# Side-chain swaps in a minibinder against a STAS domain-containing protein

The target was a STAS domain-containing protein from Pseudoalteromonas.

Target sequence: MIKLPSELAINKVEELYQQFVHELETGQPICIDIHDVIKVDTASIQMLCALQKRLMNSDQQITWHGESRVLFESVEQLGLTDILSFSSKI

Starting binder sequence: NNMILSKKQFKMVEEKVKQAKKMAEKIEKLTGDTELALEALNMLLADILRKYPNDKVEKLAKKAKEEFEAQ

A model of the two together, with the target as the first chain:
């Protein structure tokens, strides 16, 4: 399970990218815990969307654990709720 | 459209533009989808321009987009 930090920002996205690549190589289901997220930027949301699109090419998707109002609101403001499959958590 | 930027602020903006381009490159590499990566780059550059409306910043953003498209 990948646990997102409280501040999900572009300076953390390089580490997330490397972690995502590593997890994709295992072929294991991707589970992401968002409980701690209280600050997010556009770059981080775009990286999450990229991961989701990559998984969908293989008939997979991210399994989300937890809730974060800041993350849900930011994703909705960018019009990306459907891509990330957040619609069931609003 | 010409916010006054200190020398330090402009260097910070240059770094943000470089980071946006690097992010788009990683999205392209992860997904194999150039169109998705370009859309992400455009959103990131638009965010920078909204915060720092300045003609030099516009030139930086345009150059970064052109460099991404040329690779």

All structures and effects on binding described here came from computation rather than from experiment.

## The margins of the interface

The first trial made the swap K29L in helix 1 of the binder, and predicted binding was essentially unaffected. The lysine had only grazed the target's Y17, and the leucine did the same, so the new hydrophobic group probably found little to bury against. Elsewhere, the binder's L30 and M43 lost contact with the target's Y17 and L78, respectively. The starting design remained the current lead.

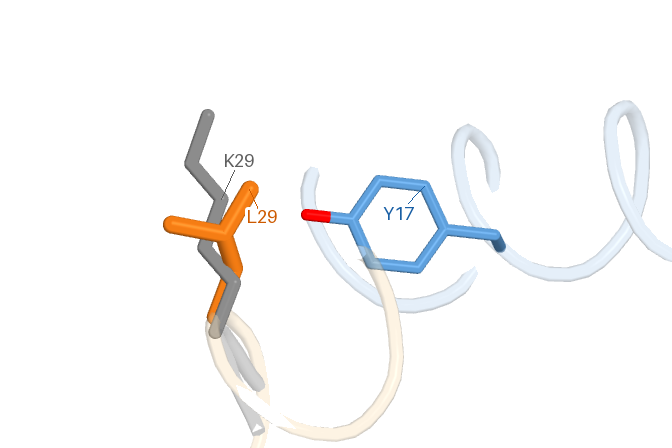
Close-up of K29L beside the target's Y17, with the old side chain in gray, the new one in orange and the target's residues in blue. Here and below, any dashes link polar atoms that lie close in one sampled model; the text follows the consensus of the predictions, so the two can differ.

For K59E, in helix 3, the computed effect on binding was null. Neither lysine nor glutamate kept up any contact with the target, which probably explains why a full reversal of charge mattered so little. The swap was not kept.

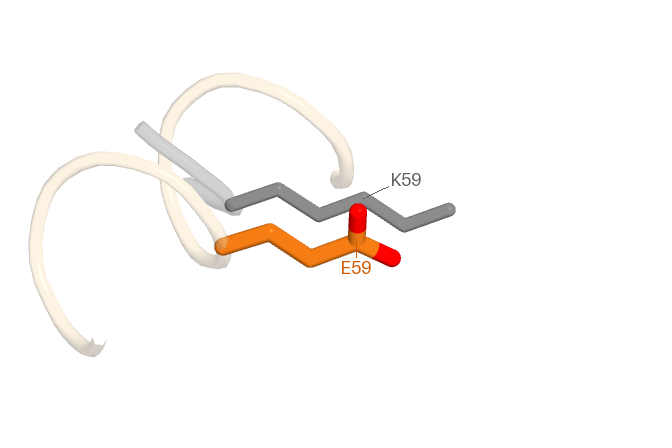
Close-up of K59E, with no target residue near enough to be drawn.

## Helix 1 and the turn into helix 2

The next trial paired I27Y in helix 1 with L36A in helix 2, and in silico, affinity improved greatly over the current lead. The isoleucine had rested against the target's Q46 and A50; the tyrosine kept both and also reached the target's K53, which position 36 touched as either leucine or alanine. The binder's K26 gained contact with the target's M47. An aromatic ring can lie along the hydrocarbon stem of a lysine, and the small alanine may have left it room, although the share of each swap was not isolated. Both were carried forward.

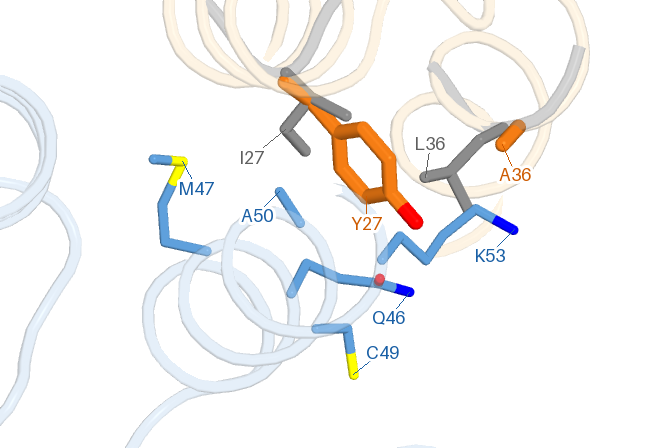
Close-up of I27Y and L36A with the target's Q46, M47, C49, A50 and K53.

Binding was then modelled for Y27N, and the result was a large loss relative to the current lead. Where the tyrosine had spanned the target's Q46, A50 and K53, the asparagine variant could not be placed reliably on the target. A short, polar amide presumably could not cover the same stretch of helix, and the binder kept Y27.

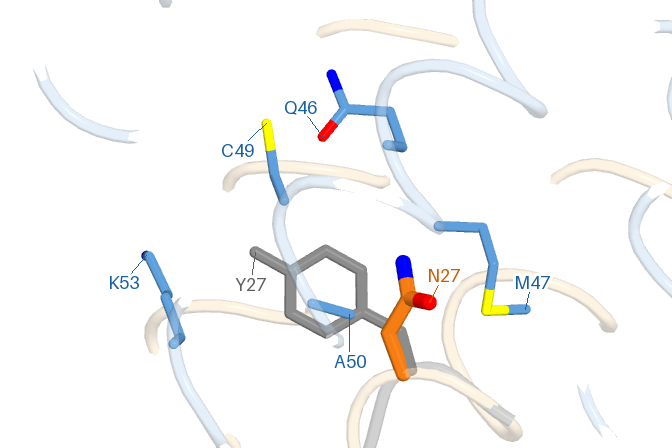
Close-up of Y27N with the target's Q46, M47, C49, A50 and K53.

With D33Y, in the loop between helices 1 and 2, predicted binding went down sharply. The aspartate had made no lasting contact with the target, and the variant had no dependable binding mode, so contacts did not explain the result. Aspartate often stabilizes turns, and an effect on the binder's own shape was one possibility. The swap was discarded.

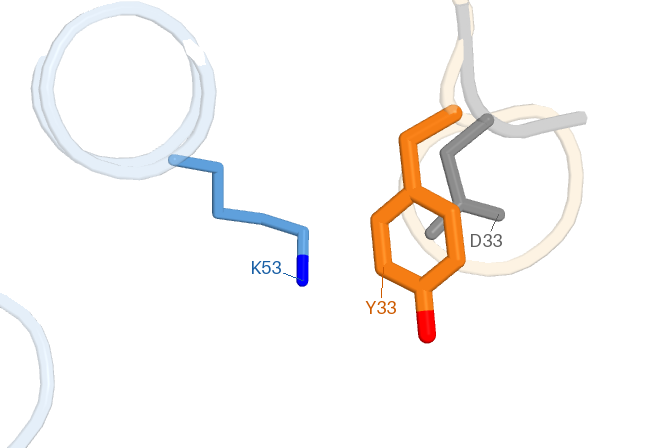
Close-up of D33Y, laid onto the earlier design's pose, with the target's K53.

For M23L, in helix 1, expected affinity stayed level with the current lead. The methionine had lain against the target's V13, Q46 and M47, whereas the leucine met V13 and A43. The binder's T31 gained a backbone hydrogen bond to the target's N57, while the binder's K26 lost the target's M47. This largely nonpolar patch seemed to accept either hydrophobic side chain, and the methionine stayed.

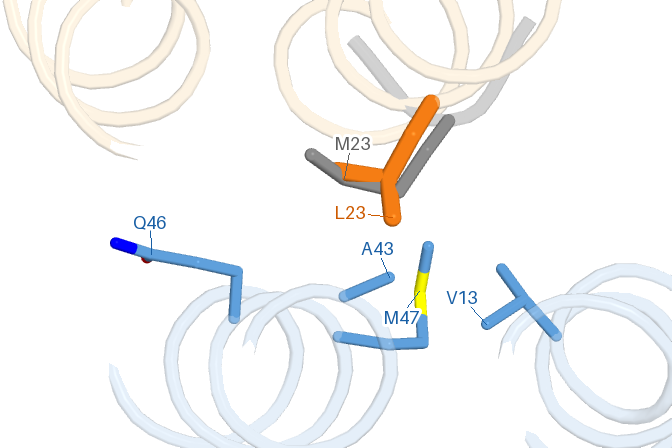
Close-up of M23L with the target's V13, A43, Q46 and M47.

## The end of helix 1 and the face of helix 2

When L30S in helix 1 was combined with A36L in helix 2, predicted binding suffered badly. The binder's L30 had nestled among the target's Y17, A50 and L51, and its A36 against the target's K53; the variant found no convincing placement. Serine would be a poor partner for that hydrophobic surface, but the restored leucine at 36 might also have crowded the binder's Y27. The trial could not separate these causes, and neither swap was kept.

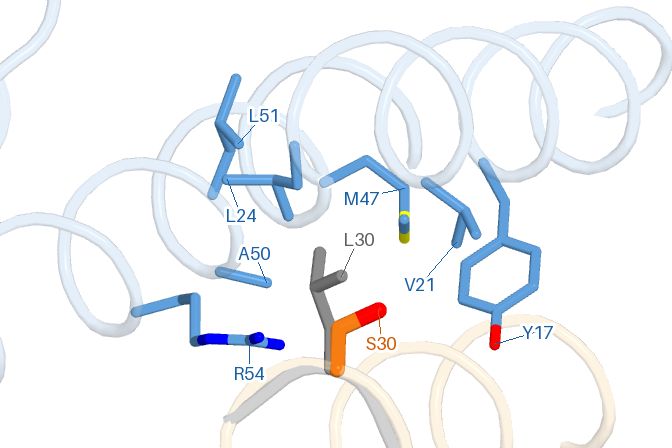
Close-up of L30S, laid onto the earlier design's pose, with target residues including Y17, A50 and L51.

The modelled effect of L44Y, in helix 2, on binding was negligible. The tyrosine preserved the leucine's contacts with the target's T42 and A43, extended to I10 and D41, and hydrogen-bonded to D41. However, the binder's L30 lost the target's L51, and the binder's M43 lost the target's T42. The local gains may have been offset by these losses, and the current lead was unchanged.

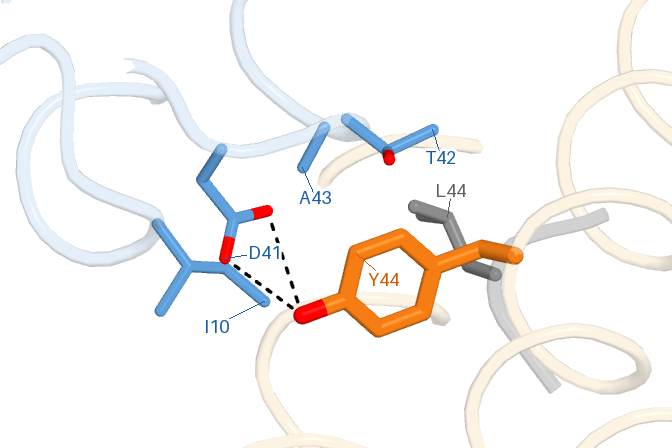
Close-up of L44Y with the target's I10, D41, T42 and A43.

The swaps A20L and T31W were made together in helix 1, and in silico, affinity declined steeply relative to the current lead. The alanine had just brushed the target's I10, and the threonine had sat against its A50. The variant settled in a different orientation, with the leucine making a backbone hydrogen bond to the target's Q46 and the tryptophan lying on its M47 and A50. The added bulk may not have fitted the earlier arrangement, and both swaps were dropped.

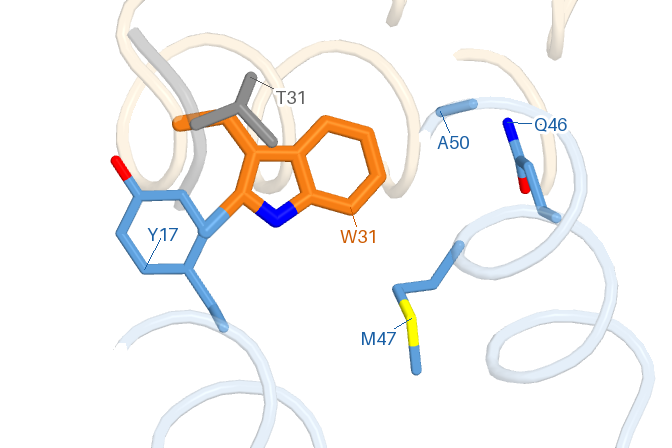
Close-up of T31W, with the old binder laid onto the new pose, beside the target's Y17, Q46, M47 and A50.

Binding was next computed for Y27S in helix 1 together with M43I in helix 2, and the result was a heavy loss. Of the tyrosine's partners on the target, Q46, A50 and K53, the serine retained only a faint touch on A50. The methionine had leaned on the target's T42 and L78, while the isoleucine merely skimmed T42 and Q46. Both replacements had shorter reach, so looser packing at either site could have been responsible. Neither was adopted.

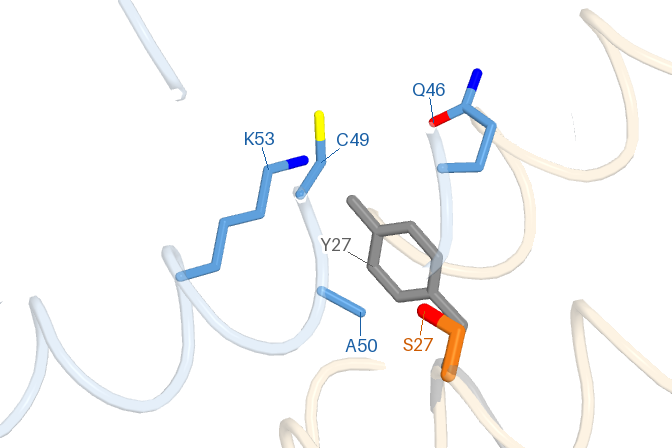
Close-up of Y27S with the target's Q46, C49, A50 and K53.

With T31W on its own, predicted binding went far down. The threonine had fitted against the target's A50, but no trustworthy complex emerged with tryptophan. This swap was therefore damaging even without A20L, probably because the end of helix 1 lay too close to the target to admit an indole ring. The threonine was retained.

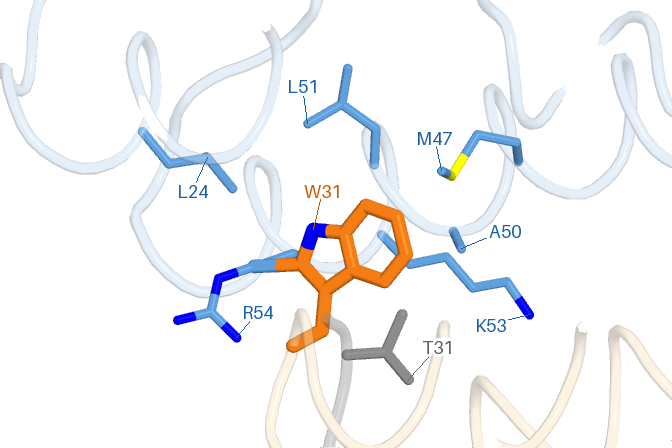
Close-up of T31W with the target's L24, M47, A50, L51, K53 and R54.

For the variant carrying D33P in the loop and L44G in helix 2, expected affinity fell far below that of the current lead. The leucine had covered the target's T42 and A43, the aspartate had lacked a steady partner, and the variant's position on the target was uncertain. Glycine removes the side chain and tends to destabilize helices, while proline restricts a loop's backbone. Either could have done the harm, and both were set aside.

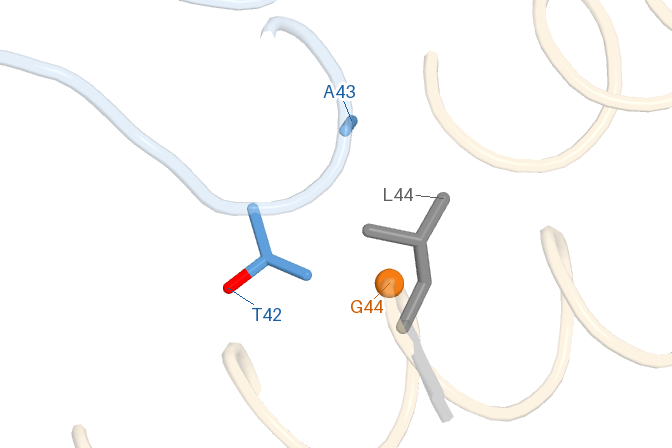
Close-up of L44G with the target's T42 and A43.

In the case of L44V, predicted binding improved. Valine met the same target residues as leucine, T42 and A43. Elsewhere, the binder's Q19 gained the target's N11, while the binder's M23, L30 and M43 lost the target's Q46, L51 and T42, respectively. These contacts did not readily explain the gain. A compact hydrophobic group may have let the helices settle more comfortably, although the tolerance of tyrosine argued against a simple lack of space. This variant became the current lead.

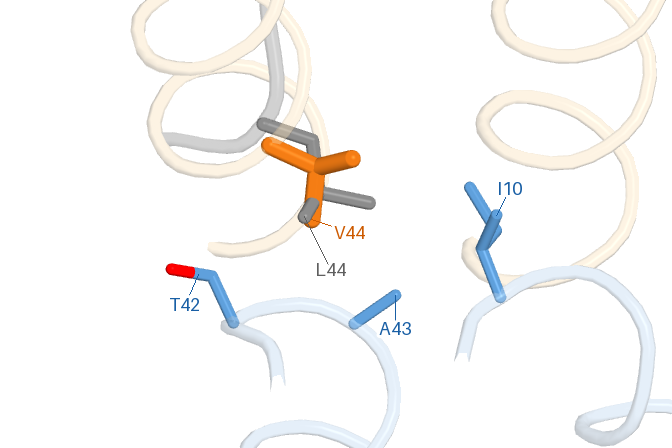
Close-up of L44V with the target's I10, T42 and A43.

## The polar rim and the patch around the target's Y17

The computed effect of K26R, in helix 1, on binding was neutral. Arginine reproduced the lysine's salt bridge to the target's E14 and its packing against Y17 and M47, and the binder's M23 picked up the target's A43. Both side chains carry a positive charge on a long, flexible stem, which appeared to suit this site equally in either form. The lysine remained.

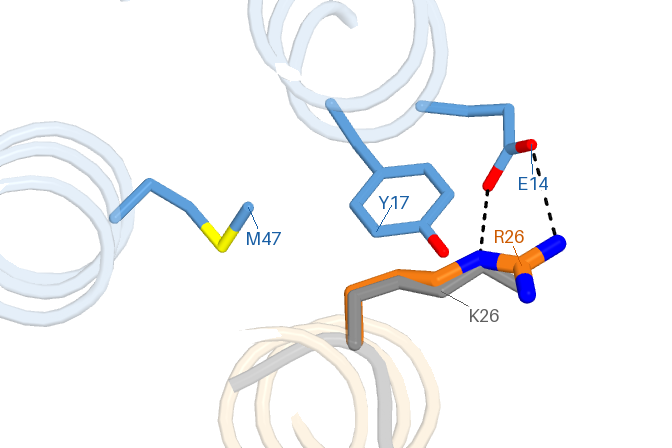
Close-up of K26R with the target's E14, Y17 and M47.

The swaps Q19K and L30A were combined in helix 1, and in silico, affinity declined severely relative to the current lead. The glutamine had lain against the target's I10 and N11, and the leucine against its Y17 and A50; afterwards, no reliable arrangement was found. Loss of hydrophobic bulk at 30 would agree with the trial containing L30S, but the new charge at 19 could not be excluded as a cause. The pair was rejected.

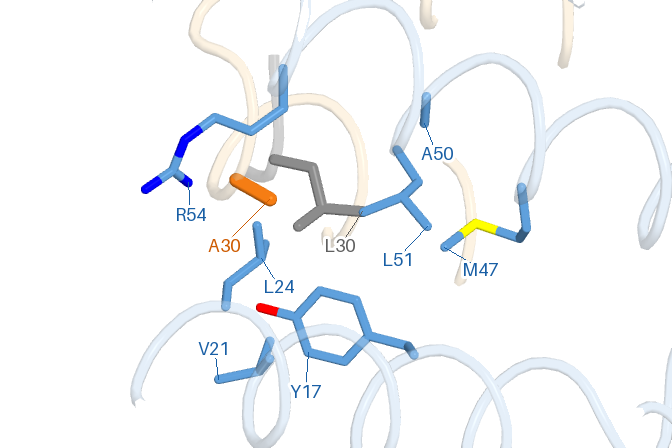
Close-up of L30A, laid onto the earlier design's pose, with target residues including Y17, A50 and L51.

Binding was modelled for L30Q alone, and the result was a large loss against the current lead. The leucine's contacts with the target's Y17 and A50 gave way to a complex too uncertain to interpret. This trial isolated position 30, and since glutamine is close to leucine in size, it suggested that the patch needed nonpolar character as well as volume. The leucine was kept.

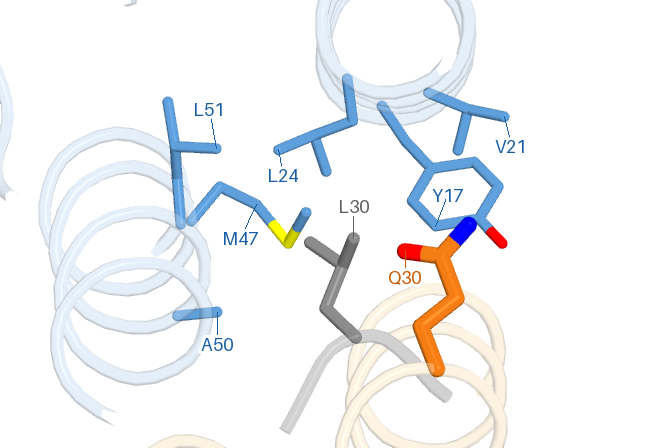
Close-up of L30Q, laid onto the earlier design's pose, with target residues including Y17, A50 and L51.

With A36E, in helix 2, predicted binding stayed about where it was. In the current lead the alanine made only glancing contact with the target's K53, whereas the glutamate lay against it and formed a salt bridge. The binder's Y27 meanwhile exchanged its packing against that lysine for a hydrogen bond. Exposed salt bridges often yield little once the cost of shedding water is paid, which may have applied here. The swap was not carried forward.

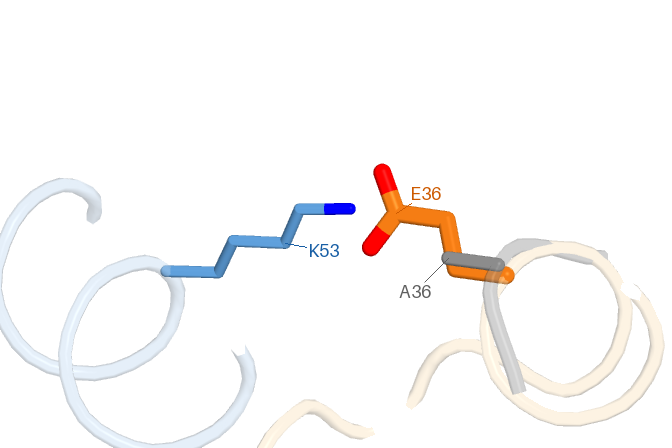
Close-up of A36E with the target's K53.

For K26W in helix 1 combined with D47Y in helix 2, expected affinity fell sharply. The tryptophan spread over the target's V13, E14, Y17 and M47 but lacked the lysine's salt bridge to E14. The tyrosine only brushed the target's T42, to which the aspartate had hydrogen-bonded. The binder's M23 and L30 gained packing, while its Q19 lost the target's N11. Extra packing apparently could not replace the polar interactions, although neither swap was tested alone. Both were discarded.

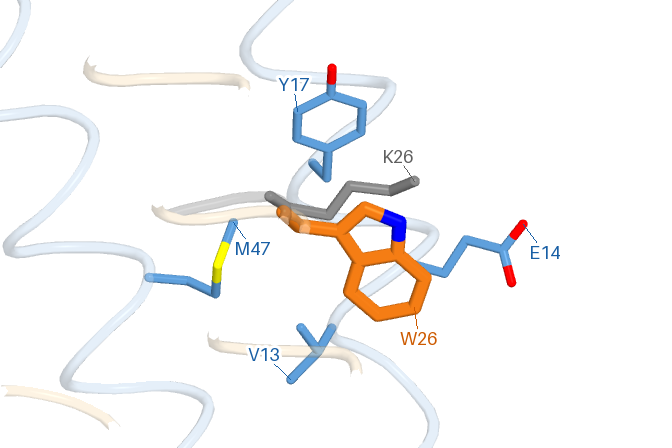
Close-up of K26W with the target's V13, E14, Y17 and M47.

## The interface as a whole

The best design overall carried I27Y, L36A and L44V, and was predicted to bind far better than the starting design, with a confidently modelled interface.

Final binder sequence: NNMILSKKQFKMVEEKVKQAKKMAEKYEKLTGDTEAALEALNMVLADILRKYPNDKVEKLAKKAKEEFEAQ

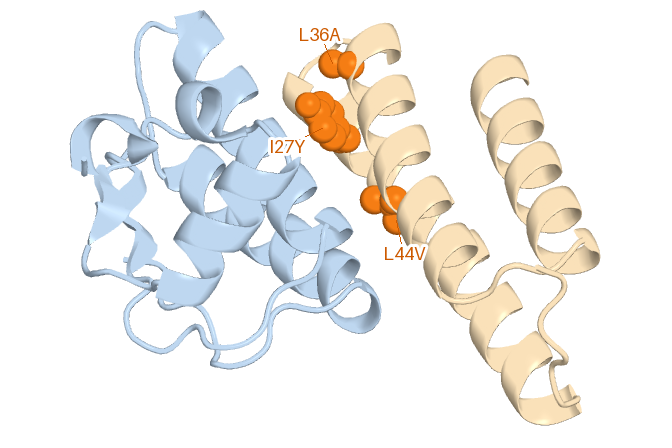
The whole final complex, with the target in pale blue, the binder in pale orange and the side chains that differ from the start as orange spheres.

The predictions favored a binder whose helix 1 presented a tyrosine at 27, across the target's Q46, A50 and K53, and a hydrophobic leucine at 30, against the target's Y17 and A50. Binder position 23 accepted methionine or leucine near the target's V13, and position 26 accepted lysine or arginine opposite the target's E14. At either end of this stretch, the binder's Q19 met the target's I10 and N11, and its small T31 met the target's A50 and K53.

On helix 2, the predictions preferred valine at 44, against the target's T42 and A43, over leucine, while alanine and glutamate served equally at 36. The binder's A40 and M43 rested on the target's Q46 and L78, respectively, and the binder's D47 hydrogen-bonded to the target's T42, though none of these was varied alone.

The changes most clearly disfavored in the binder were a polar amide at 27 or 30, tryptophan at 31 and tyrosine in place of the loop's D33. Paired swaps also cautioned against glycine at 44 and against replacing the charged residues at 26 and 47 with aromatic ones. Added contacts alone did not ensure better predicted binding, which appeared to depend on well-fitted hydrophobic and aromatic side chains bordered by matched polar partners.